Scientist: The target is 2-hydroxy-3-oxopropionate reductase from Enterobacteriaceae, possibly just one domain of it: MKLGFIGLGIMGTPMAINLARAGHQLHVTTIGPVADELLSLGAVSVETARQVTEAADIIFIMVPDTPQVEEVSVG

The starting binder is an antibody Fv, numbered sequentially along each chain: VH: QITLKESGPTLVKPTQTLTLTCTFSGFSLDDELEIDSWIRQPPGKALEWLALIIGKTFKSNNPSLKSRLTVTKDTSKNQVVLTMTNMDPVDTATYYCARMGDYGGLEYWGQGTLVTVSS VL: DIQMTQSPSSLSTSVGDRVTITCRASQGIFKTLAWYQQKPGKAPKLLIYEASKLQSGVASRFSGSGSGTDFTFTISSLQPEDVATYFCQQSLISIFTFGQGTKLEIK

What is the site like?

Colleague: Largely hydrophobic. The target offers a strand running from Ile58 to Ile61, Ile6 on another strand, loop residues including Met11 and Met62, and helical Met15, Ala49, Arg50 and Thr53. Nothing here rests on measurement; every structure and effect is predicted.

Scientist: Is heavy-chain G55L likely to make the binder stickier?

Colleague: Yes, likely stickier. The start has no reliable binding pose, whereas in the mutant this CDR-H2 leucine rests against target Ala49 and Arg50. It plausibly supplies nonpolar surface that glycine lacks. The mutant becomes the working design.

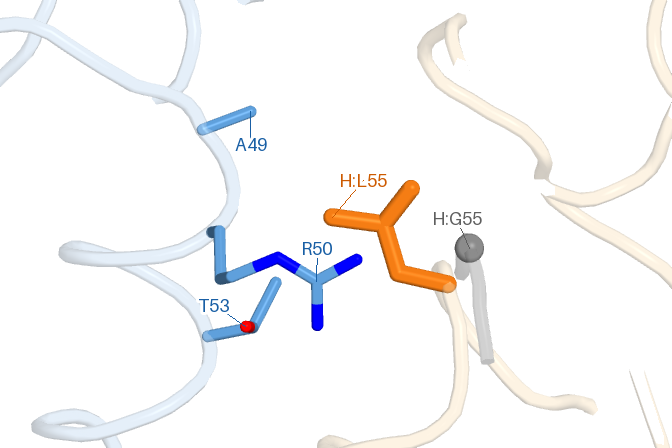
Heavy-chain G55L, with the old residue gray, the new one orange, and target Ala49, Arg50 and Thr53 blue. Dashes in these pictures mark polar contacts in a single prediction; the description keeps to bonds found in a majority of the models.

Scientist: Would you expect heavy-chain F58R to destabilise the complex?

Colleague: Yes, likely severely. Phe58 in CDR-H2 covers target Thr53, Asp57 and Ile59, and with arginine no dependable pose emerges. A flexible, charged side chain seems a poor substitute for that ring, so Phe58 stays.

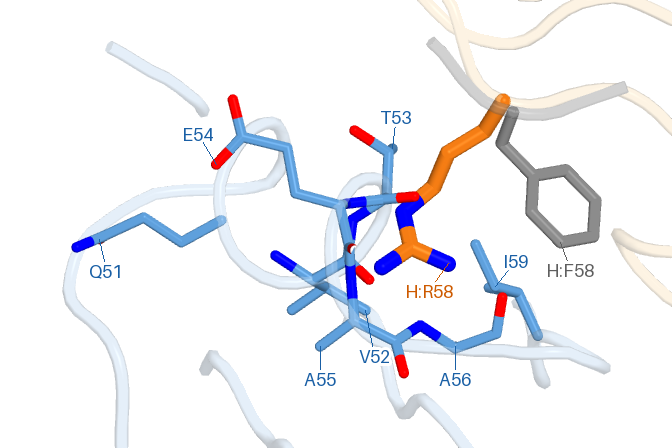
Heavy-chain F58R overlaid on the working design's pose, near target Thr53, Glu54 and Ile59.

Scientist: How would you characterise light-chain F30L?

Colleague: Favourable: predicted binding improves. Both side chains at this CDR-L1 position meet target Met11, Met15 and Met62, so the contacts alone don't explain it. Perhaps the smaller leucine fits more comfortably among the methionines. It joins the working design.

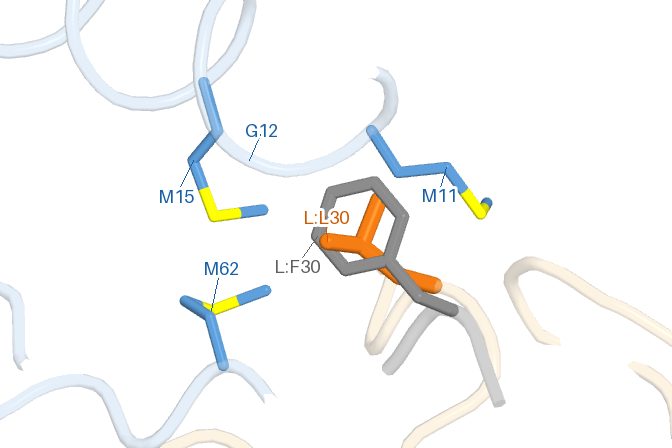
Light-chain F30L with target Met11, Met15 and Met62.

Scientist: What happens when the binder carries light-chain I93E?

Colleague: Predicted binding deteriorates sharply. Ile93 in CDR-L3 lies against target Ile58 and Phe60, while glutamate keeps only Phe60. The pose shifts, and light-chain Ser94 loses its packing and a hydrogen bond with target Ile59. Burying a charge here is probably costly, and the edit is dropped.

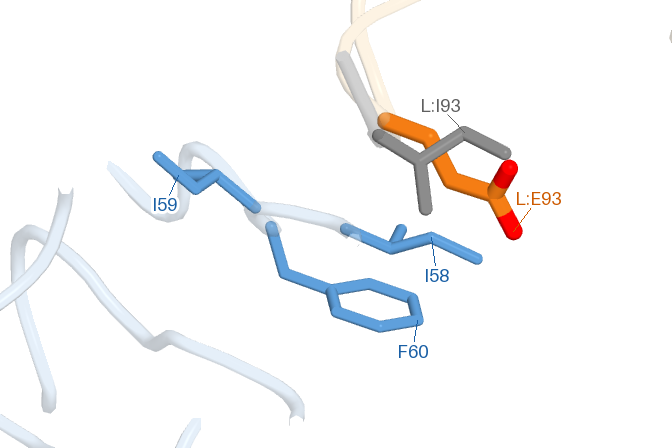
Light-chain I93E with target Ile58, Ile59 and Phe60.

Scientist: Is heavy-chain I35L a gain-of-affinity edit?

Colleague: No, it reduces predicted affinity. Ile35 in CDR-H1 presses on target Ile61, which leucine only grazes. Heavy-chain Ile54 also loses target Ile59, and heavy-chain Leu55 loses target Ala49. Where the side chain branches appears to matter, so isoleucine stays.

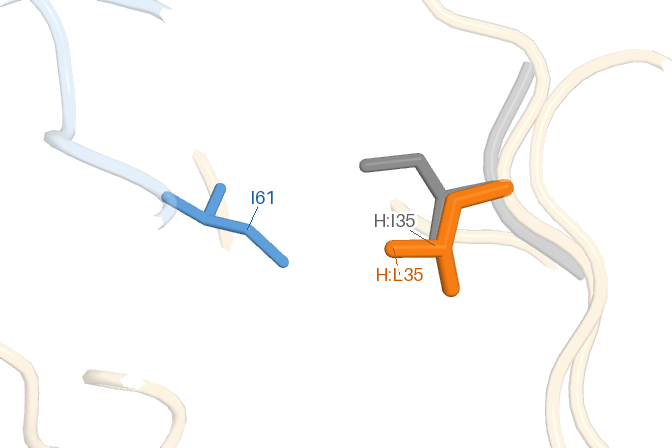
Heavy-chain I35L with target Ile61.

Scientist: What verdict would you give heavy-chain L33F?

Colleague: Unfavourable; modelled binding goes down. Leu33 in CDR-H1 contacts target Ile6, and phenylalanine reaches target Ala49 as well. That extra contact doesn't explain the loss, though the ring may fit awkwardly. Leucine is kept.

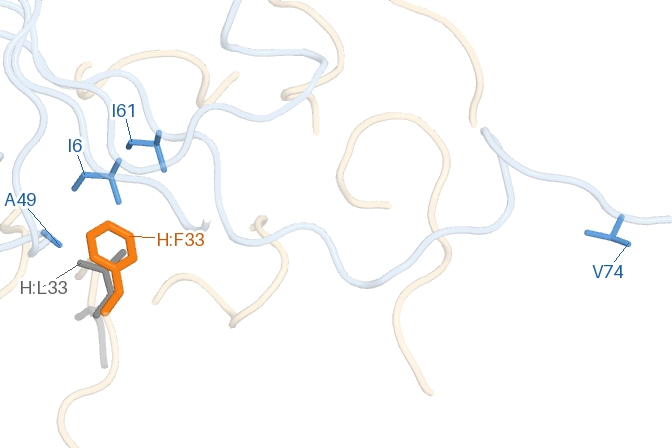
Heavy-chain L33F with target Ile6, Ala49, Ile61 and Val74.

Scientist: Is light-chain L92Y likely to make the binder stickier?

Colleague: No, it is predicted to be less sticky. Like leucine, tyrosine at this CDR-L3 position meets target Met15, Phe60 and Met62 and makes a backbone hydrogen bond with Ile61. Elsewhere, light-chain Glu50 gains target Pro64, but light-chain Leu30 loses target Met15, and heavy-chain Thr57 loses its hydrogen bond to target Thr53. The added bulk may unsettle the packing, and Leu92 remains.

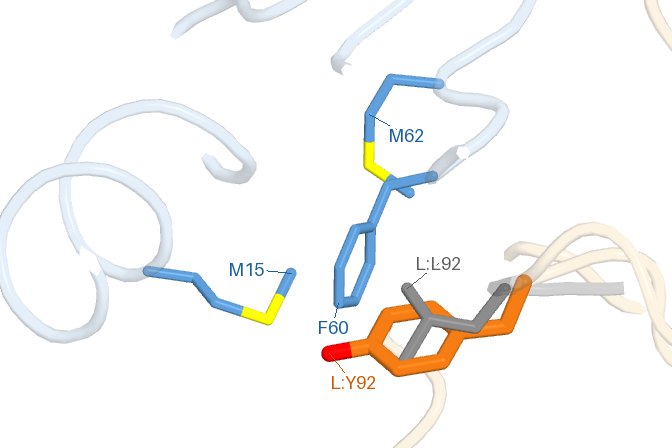
Light-chain L92Y with target Met15, Phe60 and Met62.

Scientist: Would you expect light-chain S94W to destabilise the complex?

Colleague: Yes, the predicted destabilisation is large. Ser94 in CDR-L3 nestles against target Ile59 and hydrogen-bonds to its backbone, whereas the mutant cannot be placed with confidence. Tryptophan is probably too big to let the backbones approach, so serine stays.

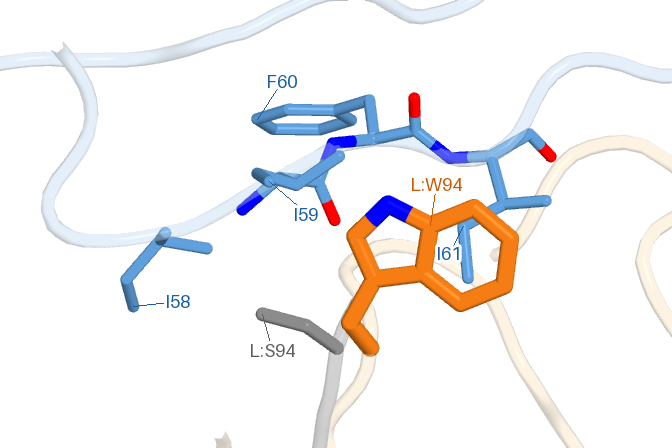
Light-chain S94W overlaid on the working design's pose, beside target Ile58 through Ile61.

Scientist: Characterise the effect of heavy-chain L55S.

Colleague: Strongly unfavourable: computed binding suffers badly. In the working design, Leu55 touches target Ala49, Arg50 and Val74. Serine instead contacts and hydrogen-bonds to target Thr53. Heavy-chain Leu33 picks up target Ala49, but heavy-chain Ile54 loses target Ile59, and heavy-chain Thr57 loses its bond to target Thr53. The new hydrogen bond apparently cannot replace the nonpolar coverage. Leucine is retained.

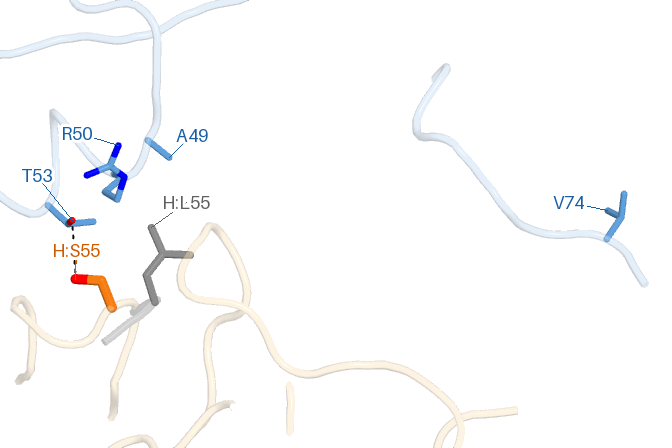
Heavy-chain L55S with target Ala49, Arg50, Thr53 and Val74.

Scientist: What happens to binding with heavy-chain Y103V?

Colleague: It is expected to deteriorate. Either residue at this CDR-H3 position merely brushes target Val63, so the contacts leave the loss unexplained. Tyrosine stays.

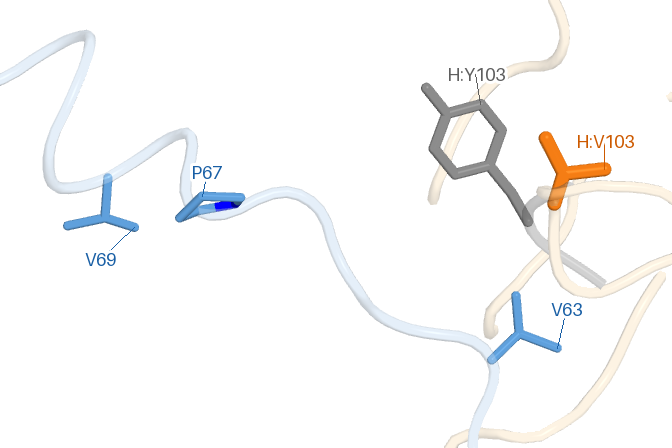
Heavy-chain Y103V with target Val63, Pro67 and Val69.

Scientist: Does heavy-chain D102N gain affinity?

Colleague: No, predicted affinity is about unchanged. Asp102 in CDR-H3 skims target Val63, and asparagine makes no consistent contact, suggesting the charge contributes little. The working design keeps aspartate.

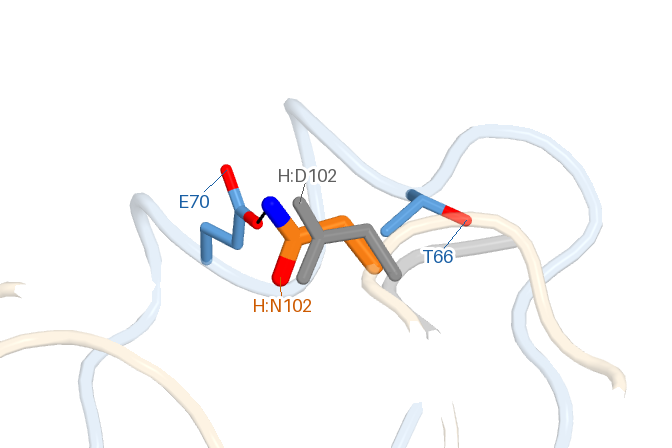
Heavy-chain D102N with target Thr66 and Glu70.

Scientist: What is your verdict on light-chain S91D?

Colleague: Unfavourable; predicted binding goes down. Serine and aspartate both make only glancing contact with target Ile61, which offers no explanation. A charge in this part of CDR-L3 might be poorly solvated. Serine remains.

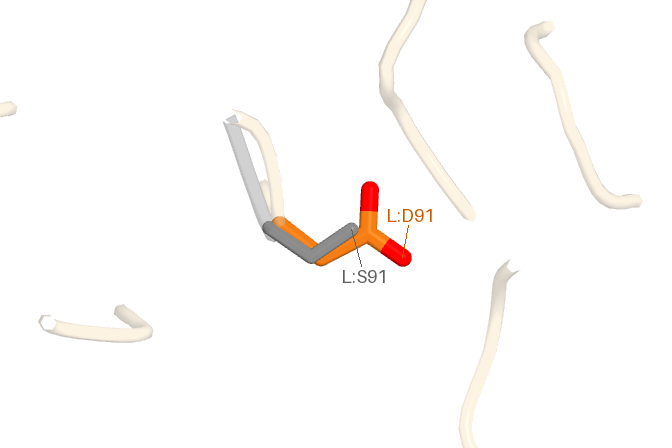
Light-chain S91D, with no target residue near enough to draw.

Scientist: Would light-chain F96I make the binder stickier?

Colleague: No, it is expected to be less sticky. Phe96 in CDR-L3 leans on target Ile61, while isoleucine holds no lasting contact with the target. It presumably lacks the ring's reach and is not carried forward.

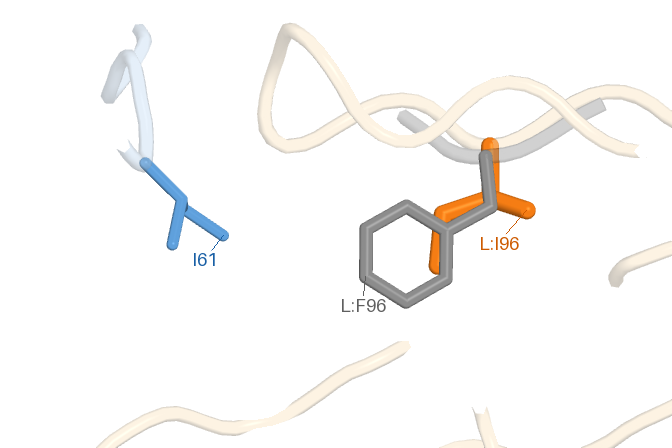
Light-chain F96I with target Ile61.

Scientist: Would you expect light-chain I93T to destabilise the complex?

Colleague: No, the complex is predicted to be stabilised. Threonine keeps isoleucine's contacts with target Ile58 and Phe60. Light-chain Glu50 gains target Pro64, although heavy-chain Thr57 loses its hydrogen bond to target Thr53. Unlike glutamate, threonine is uncharged and beta-branched, so it may preserve the fit while its smaller size lets the interface settle. It enters the working design.

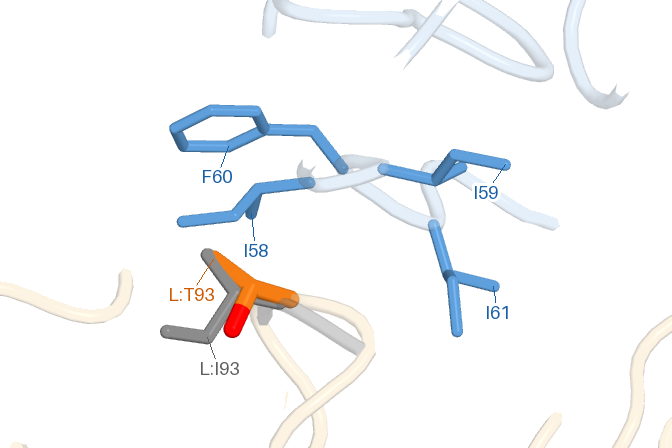
Light-chain I93T with target Ile58 through Ile61.

Scientist: How would you characterise heavy-chain F58Y?

Colleague: Unfavourable: modelled binding suffers. Phe58 now spans target Thr53, Asp57, Ile58 and Ile59. Tyrosine hydrogen-bonds to the Asp57 backbone but packs against only Thr53 and Ile59. As with arginine, added polarity seems a poor trade for snug packing, so phenylalanine stays.

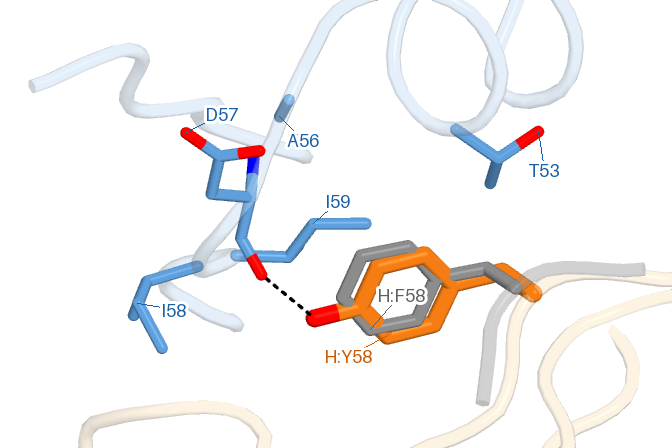
Heavy-chain F58Y with target Thr53, Asp57, Ile58 and Ile59.

Scientist: What happens when the binder carries light-chain F96L?

Colleague: Predicted binding deteriorates greatly. Leucine gives up phenylalanine's hold on target Ile61 and finds no stable substitute, and light-chain Glu50 loses target Pro64. Heavy-chain Met100 and Tyr103 gain packing against target Ile61 and Val63 respectively, apparently without compensating. Again the ring's reach seems important, and Phe96 is kept.

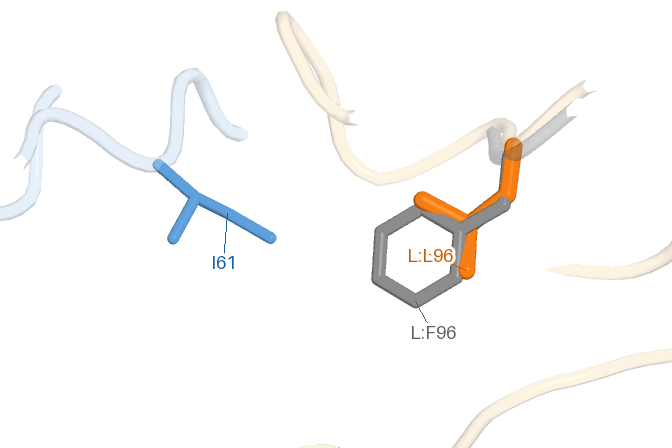
Light-chain F96L with target Ile61.

Scientist: Which design comes out best overall?

Colleague: The one carrying heavy-chain G55L with light-chain F30L and I93T. It has a confidently modelled interface and is predicted to bind far better than the start: VH: QITLKESGPTLVKPTQTLTLTCTFSGFSLDDELEIDSWIRQPPGKALEWLALIILKTFKSNNPSLKSRLTVTKDTSKNQVVLTMTNMDPVDTATYYCARMGDYGGLEYWGQGTLVTVSS VL: DIQMTQSPSSLSTSVGDRVTITCRASQGILKTLAWYQQKPGKAPKLLIYEASKLQSGVASRFSGSGSGTDFTFTISSLQPEDVATYFCQQSLTSIFTFGQGTKLEIK

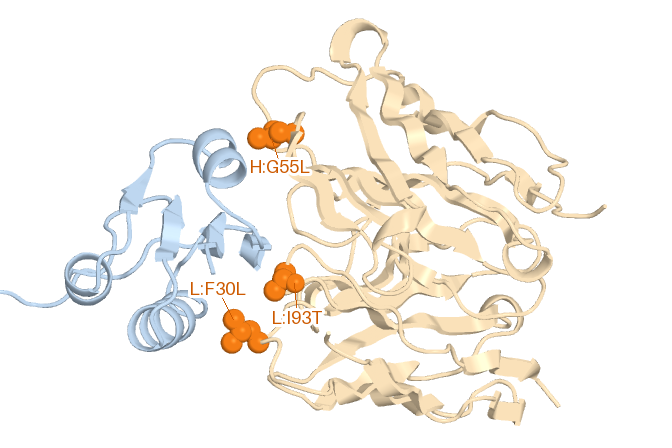
The whole final complex, with the target pale blue, the binder pale orange, and side chains that differ from the start as orange spheres.

Scientist: So what does this target want from a binder?

Colleague: The predictions favour backbone pairing with the target's strand, surrounded by closely fitted, mostly nonpolar side chains. Light-chain Leu92 and a small Ser94 hydrogen-bond to the backbones of target Ile61 and Ile59, with compact, uncharged Thr93 between them. Light-chain Leu30 suits the target's methionines, while the ring of light-chain Phe96 and beta-branched heavy-chain Ile35 hold target Ile61. Also on the heavy chain, Leu33 meets target Ile6, Leu55 covers target Ala49 and Arg50, and Ile54 and Phe58 bridge target Thr53 and Ile59.

They disfavour negative charge at light-chain 91 and 93, aromatic bulk at light-chain 30, 92 and 94 or heavy-chain 33, and removing the rings at light-chain 96 or heavy-chain 103. At heavy-chain 55 and 58, they favour keeping nonpolar packing over trading it for a hydrogen bond.